Target, a BLUF (sensors of blue light using FAD) family protein from Methylophaga thiooxydans: MKINNNIRLIYFSQSLPSLSKADIENILLESRQNNEKIDVSGILCFGGSDFIQVLEGEESTIISLYAKILKDTRHQSCQLLDIHFADSRLFEKWSMGFVERSKADFEKLHLILNQSKKSNKLASSEITTLLKTYLGSNQ

Starting minibinder, 66 residues: MSLAEKFAEAYKKADPDSRALLRGLLGALERFVDENGKNTTVKKFKEYLKKKYGIDDPKFDKLLEQ

Computed backbone of the complex, before any changes:
């Protein structure tokens, strides 16, 4: 049976300067617990003061989750990079995978983002591929 | 409920055509929250849509109604 309402959402945001490592750990704990209950999978990548997150799941569930993220005071300057219907999940194994990368590694992601202003679909594919590689390396 | 939560509830209740419309407004919602703070109202968002995009549709009133 094909999943016709599965969507993938990718967004970028900046953390507040006051955000601590303990705050990040709490975000991960909350995300993992909540995502498991609502059948959401994804990855959170943190570096310097920036977040990139991918969320996958049922259409209305993902929209609702992103709305909570927009409300969340622990970050700012959210920028939706892409949202699309997807035939299958890329991060199905993780209710929320986590990768921490250096500022230099995030500069590579920013370069992809800057190029993506010309083609959102291509940049989305490159970013998700890179994030999946990061998770594979850390296991 | 916050504006974002009301948007999500409207989306959940909406038929497919209304969902497509709401998905098209997700970028506007994002920019509005960024410009006006995370604790804002449906009324202010409607005013923003009218001012910025010329959107003044009674369907949105019903979809986002408190």
């Amino acid at each position: 049976m094909k999943i016709n309402n599965n969507i993938r959402l990718i967004y970028f945001s900046q953390s507040l300067p006051s955000l601590s490592k303990a705050d990040i750990e709490n975000i991960l704990l909350e995300s993992r617990q909540n995502n498991e209950k609502i059948d959401v999978s994804g990855i959170l990548c943190f570096g310097g003061s920036d977040f990139i997150q991918v969320l996958e799941g049922e259409e209305s569930t993902i929209i609702s989750l992103y709305a909570k993220i927009l409300k969340d005071t622990r970050h700012q300057s959210c920028q939706l990079l892409d949202i699309h219907f997807a035939d299958s999940r890329l991060f199905e194994k993780w209710s929320m995978g986590f990768v921490e990368r250096s500022k230099a590694d995030f500069e590579k992601l920013h370069l992809i983002l800057n190029q993506s202003k010309k083609s959102n679909k291509l940049a989305s594919s490159e970013i998700t591929t890179l994030l999946k590689t990061y998770l594979g390396s850390n296991q | 409920m916050s504006l974002a939560e009301k948007f999500a509830e409207a989306y959940k209740k909406a038929d497919p055509d209304s969902r497509a419309l709401l998905r098209g407004l997700l970028g506007a919602l994002e920019r509005f929250v960024d410009e006006n703070g995370k604790n804002t109202t449906v009324k202010k968002f409607k005013e923003y849509l009218k001012k910025k995009y010329g959107i003044d549709d009674p369907k949105f009133d019903k979809l986002l109604e408190q």

The site lay along a target helix, with charged Glu59 and Lys71 at opposite ends and Ile63, Tyr66, Ala67 and Leu70 between them. It extended over the target's Ser77 loop to a strand carrying Leu80, Ile83 and Phe85. All structures and binding outcomes here were computed, and none was measured. Each design was made by swapping binder residues in the parent, the best design up to that point.

The first design carried Lys38Thr. The loop lysine had hydrogen-bonded to the backbone of target Leu70 and Asp72 and rested against Lys71, Asp72 and Thr73. The variant was predicted to bind neither more strongly nor more weakly, and the parent stayed. Threonine made no lasting contact, suggesting that the lysine's interactions were worth little.

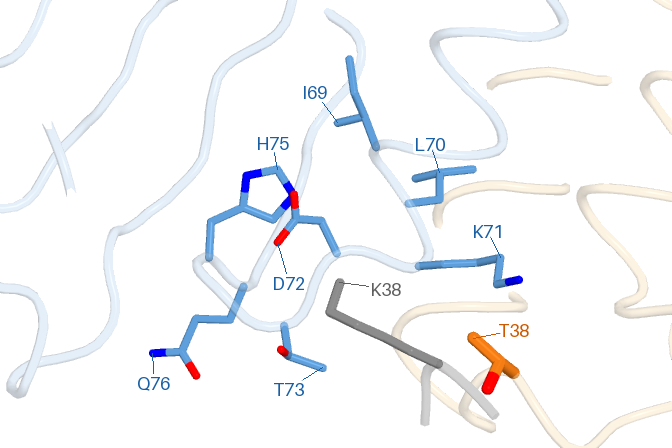
Lys38Thr near target Leu70 to Thr73, with the old side chain gray, the new one orange and target residues blue. Throughout, dashed lines are the polar contacts of just the one model drawn; a bond that most other predictions lack is treated as absent in the text.

Tyr11Lys replaced a helix 1 tyrosine that hydrogen-bonded to target Glu59 and lay against Glu59 and Ile63. With it introduced, predicted affinity fell sharply, and the swap was dropped. The binder could not be placed reliably. A charge complementary to Glu59 was apparently no substitute for the ring and its hydroxyl.

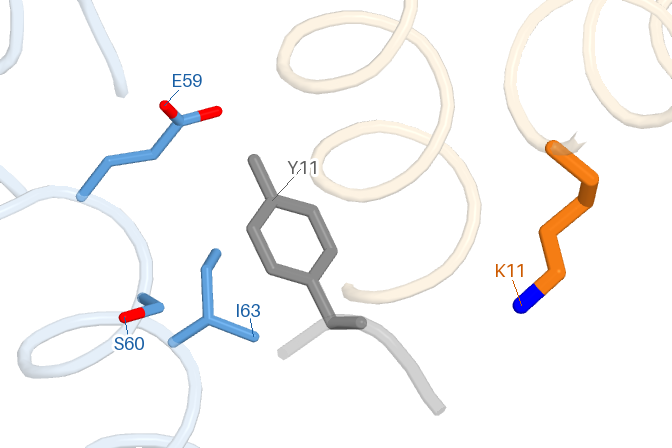
Tyr11Lys overlaid on the parent's pose, by target Glu59, Ser60 and Ile63.

Tyr11Arg changed the same tyrosine, together with Glu30Phe in helix 2. The glutamate had touched target Leu70, Gln79 and Leu80, hydrogen-bonding to the backbone of Gln79 and Leu80. Computed affinity worsened greatly, and neither swap was kept. With no dependable model of the complex, the loss could not be apportioned.

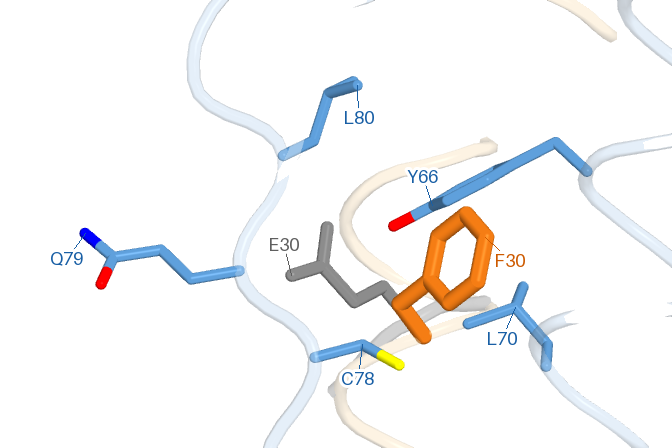
Glu30Phe overlaid on the parent's pose, by target Tyr66, Leu70 and Leu80.

Glu5His altered a helix 1 glutamate that formed a salt bridge with target Lys71. In this variant, the binder's modelled hold was weaker, so glutamate stayed. The binding position was uncertain, but a mostly neutral histidine would probably have given up the charge pairing.

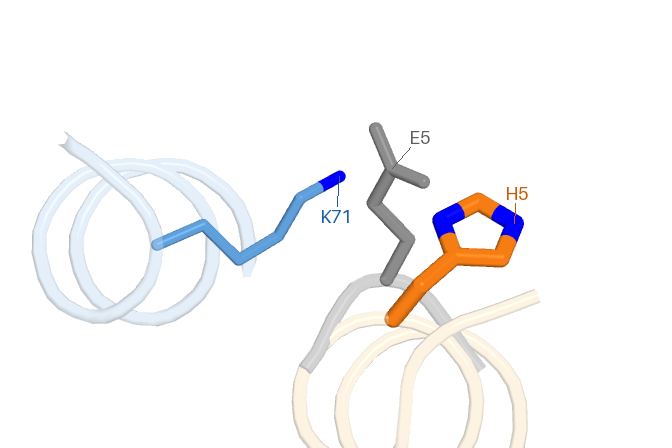
Glu5His beside target Lys71.

Ala4Pro changed an alanine near the start of helix 1 that sat against target Ala67. The swap rendered the binder more potent in the prediction, and this design became the parent. Proline still met Ala67, while binder Lys38 lost its hydrogen bond to target Asp72 and its contact with Thr73. The contacts did not explain the gain, though proline often suits a helix's first turn and may have steadied it.

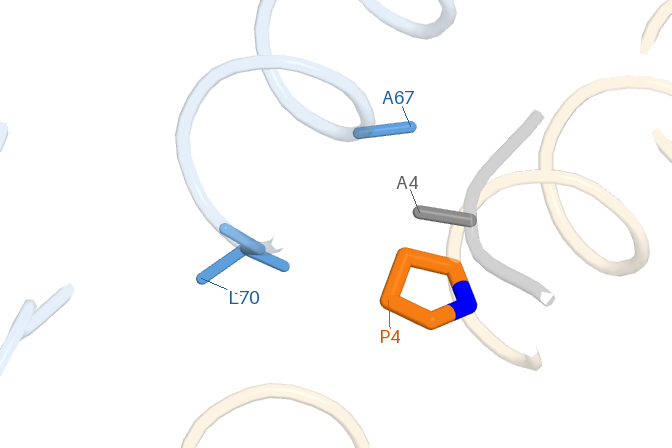
Ala4Pro beside target Ala67 and Leu70.

Arg19Tyr and Val33Ile came together in helix 2, where the arginine formed a salt bridge with target Glu59 and the valine grazed target Leu70. Their effect on predicted binding was highly detrimental, and both were discarded. No trustworthy pose emerged. Loss of the salt bridge was a plausible cause, but neither swap was tested alone.

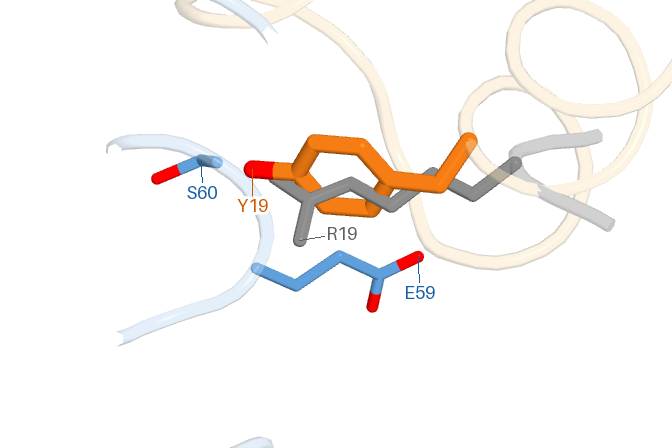
Arg19Tyr beside target Glu59 and Ser60.

The Tyr11Ile variant was built from a parent whose tyrosine touched target Glu59, Ser60 and Ile63 and hydrogen-bonded to Glu59. It was predicted to be much the weaker binder and was set aside. Its placement was unresolved. Like positive charge, hydrophobicity alone seemed insufficient where tyrosine supplied both packing and a hydrogen bond.

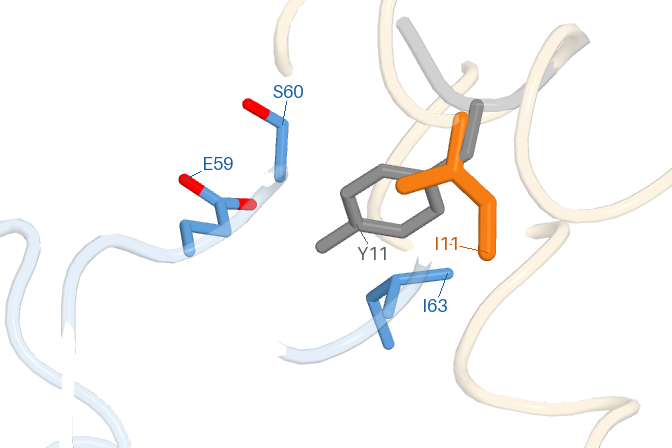
Tyr11Ile overlaid on the parent's pose, by target Glu59, Ser60 and Ile63.

Pro4Ala and Lys38Glu replaced residues resting on target Ala67 and Lys71, respectively. With both introduced, computed affinity held steady, and the parent kept Pro4 and Lys38. Alanine still touched Ala67, and glutamate found no stable partner. Either proline's advantage was modest or the glutamate offset its removal.

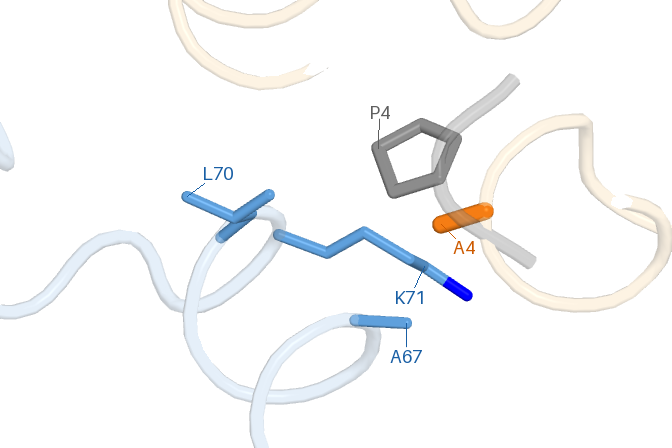
Pro4Ala beside target Ala67, Leu70 and Lys71.

Glu30Arg reversed the charge of a side chain then lying against target Leu70, Cys78 and Gln79. Predicted affinity worsened greatly, and the swap was rejected. The complex could not be modelled with confidence. Arginine may have been too long and too polar for this partly hydrophobic patch.

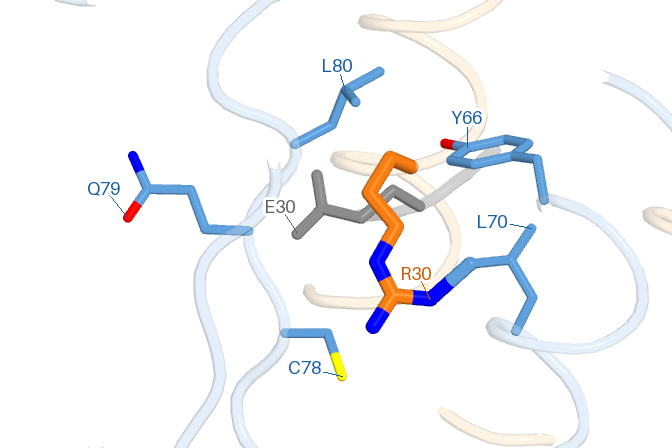
Glu30Arg among target Tyr66, Leu70, Cys78 and Gln79.

Leu26Phe enlarged a helix 2 residue nestled against target Tyr66 and Leu80. The binder's modelled hold was essentially unchanged, and leucine stayed. Phenylalanine kept those partners and reached target Ile63. Elsewhere, binder Lys12 replaced Tyr11 against target Ser60, binder Glu30 hydrogen-bonded to target Tyr66, and binder Arg23 left target Phe85. The gains and losses may have cancelled.

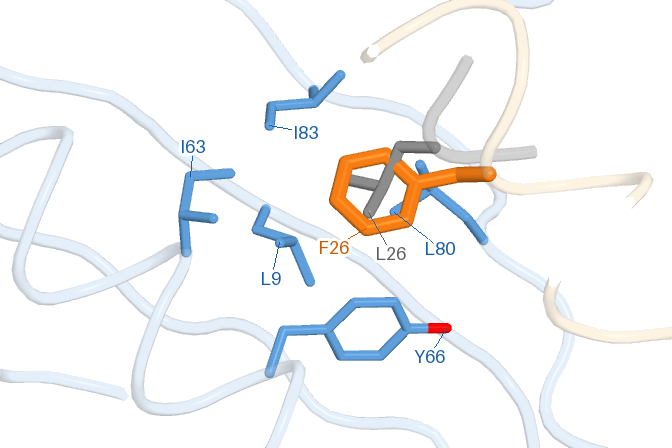
Leu26Phe among target Ile63, Tyr66 and Leu80.

Tyr53His changed a helix 3 residue with no persistent target contact. It rendered the binder neither more nor less potent in the prediction and was not carried forward. Histidine also stayed clear of the target, which probably explained the indifference.

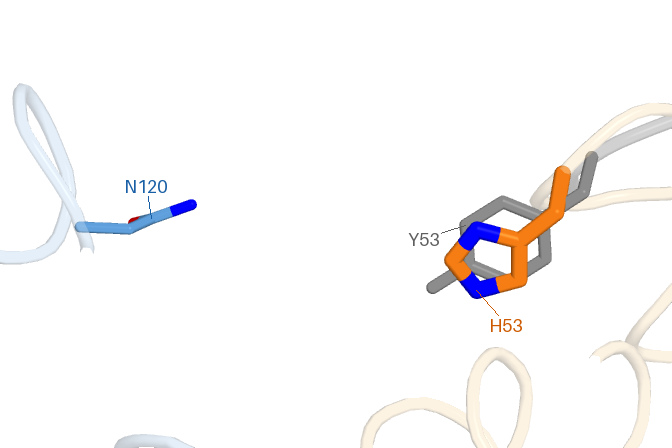
Tyr53His with target Asn120.

Arg31His replaced a helix 2 arginine that did not engage the target. Its effect on computed binding was neutral, and the parent stood. Histidine made no regular contact either. A hydrogen bond from binder Glu30 to target Tyr66 appeared again, still without evident benefit.

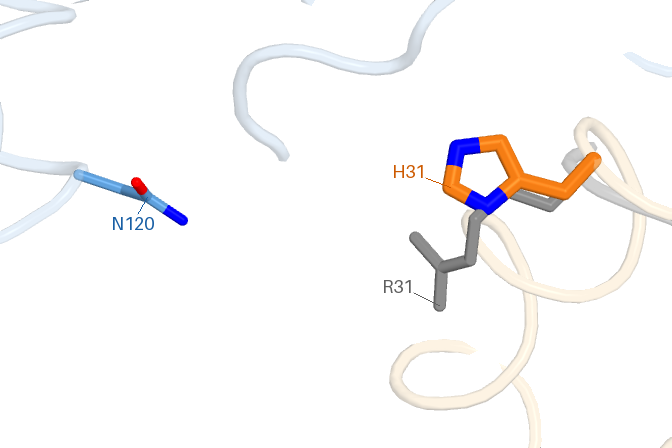
Arg31His with target Asn120.

The Glu30Ala variant shortened the glutamate lying against target Leu70, Cys78 and Gln79. It was predicted to be by far the stronger binder and became the parent. Alanine settled against target Tyr66 and Leu70, and binder Asp34 gained packing against target Ser77. A methyl group probably fitted this hydrophobic surface without crowding it or partly burying a charge.

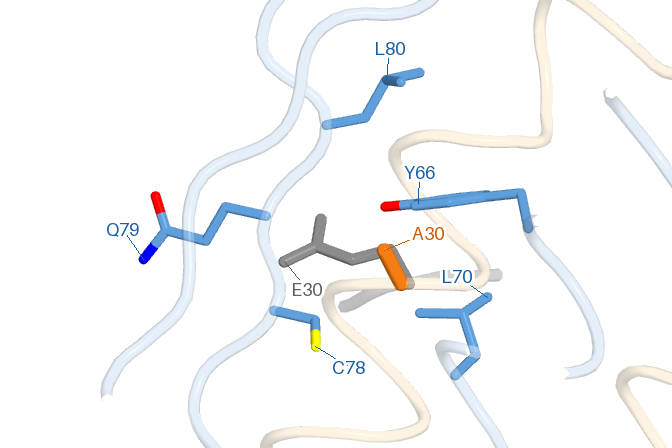
Glu30Ala among target Tyr66, Leu70, Cys78 and Gln79.

Glu5Ile and Ala30Ile replaced the salt-bridge partner of target Lys71 and the alanine against target Tyr66 and Leu70. With both introduced, predicted affinity fell steeply, and the parent was retained. No reliable pose was found. A lost charge pair and crowding at position 30 would each fit earlier designs, but their shares were unknown.

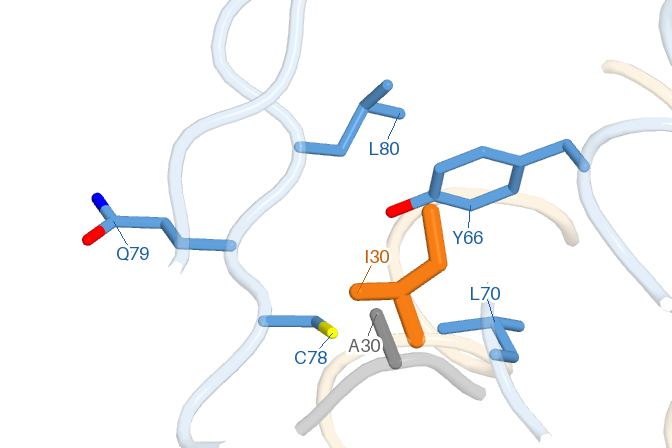
Ala30Ile among target Tyr66, Leu70 and Leu80.

Asp61Ser removed a helix 4 charge that had no regular target partner. Computed affinity was maintained, and the swap was not adopted. Serine likewise made no lasting contact, so the position was probably too remote to matter.

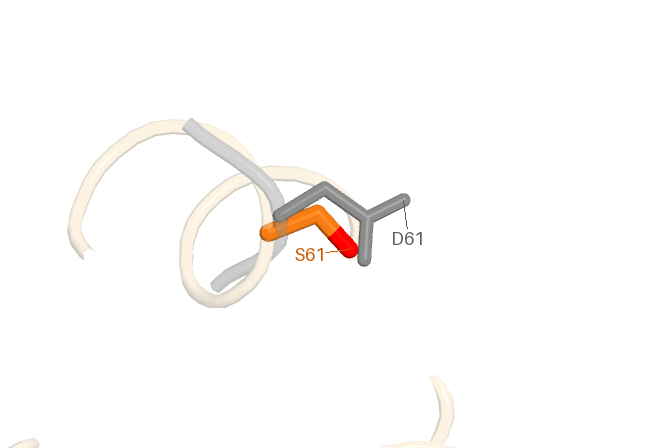
Asp61Ser, with no target residue close enough to draw.

Ala8Leu enlarged a helix 1 residue that only brushed target Ile63, Ser64 and Ala67. The binder's modelled hold was far weaker, and alanine stayed. Leucine pressed against those same residues, but the salt bridge from binder Arg19 to target Glu59 disappeared. Binder Tyr11 and Ala30 also lost touch with target Ser60 and Leu70, respectively. The added bulk probably wedged the surfaces apart.

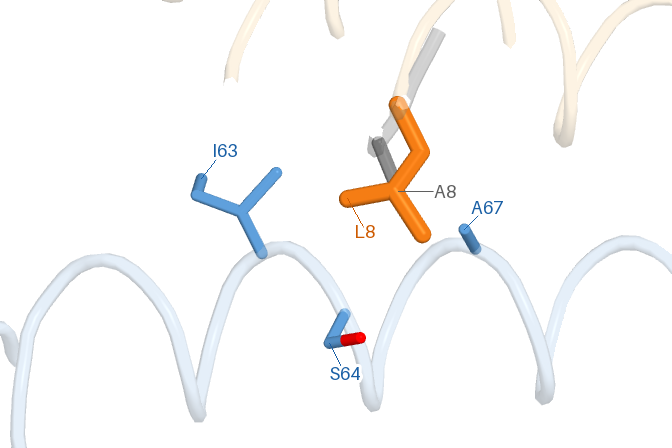
Ala8Leu beside target Ile63, Ser64 and Ala67.

Asp34Asn neutralized a helix 2 residue that touched target Ser77 and hydrogen-bonded to its backbone. It left the binder's predicted potency about the same and was not kept. Asparagine still touched Ser77 but bonded to the backbone of target Cys78, while binder Ala30 lost contact with target Leu70. The charge seemed dispensable when another backbone hydrogen bond was available.

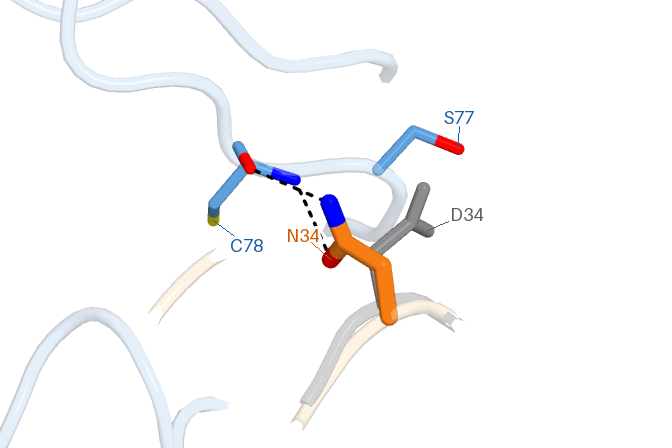
Asp34Asn beside target Ser77 and Cys78.

Ser2Asp and Lys38Pro changed two loop residues. The serine had only grazed target Lys71, and the lysine had no stable contact in this parent. Their effect on predicted binding was favorable, and both were kept. Both new residues lay against Lys71, with Asp2 forming a salt bridge to it. Binder Arg23 reached target Ile83, while binder Pro4 and Glu5 lost packing against target Leu70 and Lys71, respectively. The added charge pair, a stiffer loop or both may have helped, as neither swap was isolated.

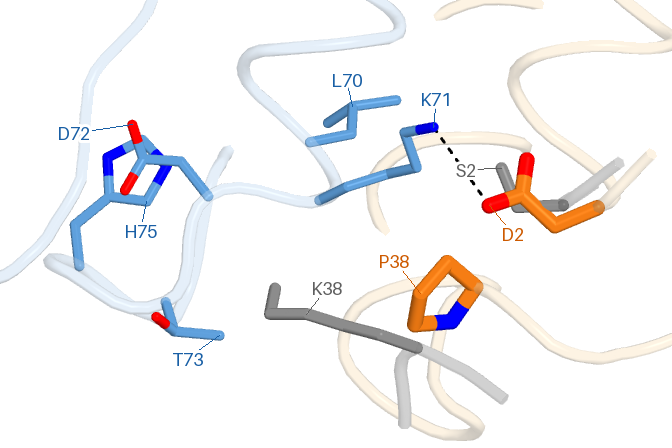
Ser2Asp and Lys38Pro around target Leu70, Lys71 and Asp72.

That design was the best overall, carrying Ser2Asp, Ala4Pro, Glu30Ala and Lys38Pro, and it was predicted to bind far better than the start.

Final sequence: MDLPEKFAEAYKKADPDSRALLRGLLGALARFVDENGPNTTVKKFKEYLKKKYGIDDPKFDKLLEQ

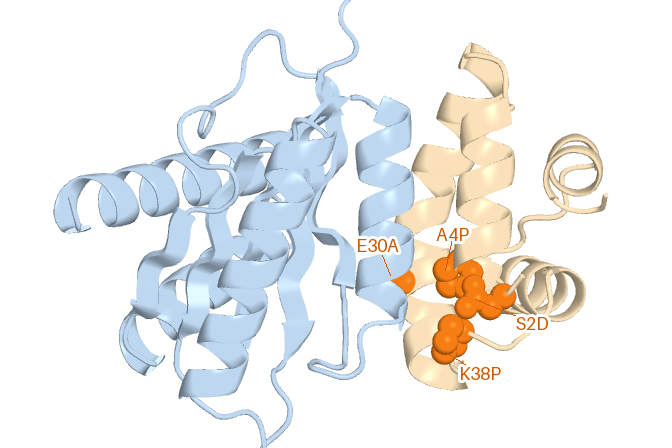
The final complex, with the target pale blue, the binder pale orange and side chains changed from the start as orange spheres.

The predictions favored a close-fitting hydrophobic center with complementary charges at either end. In the center, binder Leu26, Leu29 and Ala30 covered target Tyr66, Leu70 and Leu80. Position 26 tolerated phenylalanine, whereas positions 8 and 30 did best with alanine. Target Glu59 was met by binder Tyr11, Arg19 and Arg23, though neither arginine was tested alone. Around target Lys71, the favored binder had acidic residues at 2 and 5 and prolines at 4 and 38, with Asp2 and Pro38 supported only as a pair. Binder position 34 accepted either aspartate or asparagine as a backbone hydrogen-bond partner.

The predictions argued against replacing Tyr11, removing the acid at position 5, adding bulk at 8 or placing a long, charged side chain at 30. Swaps away from the interface, at binder positions 31, 53 and 61, offered no computed gain.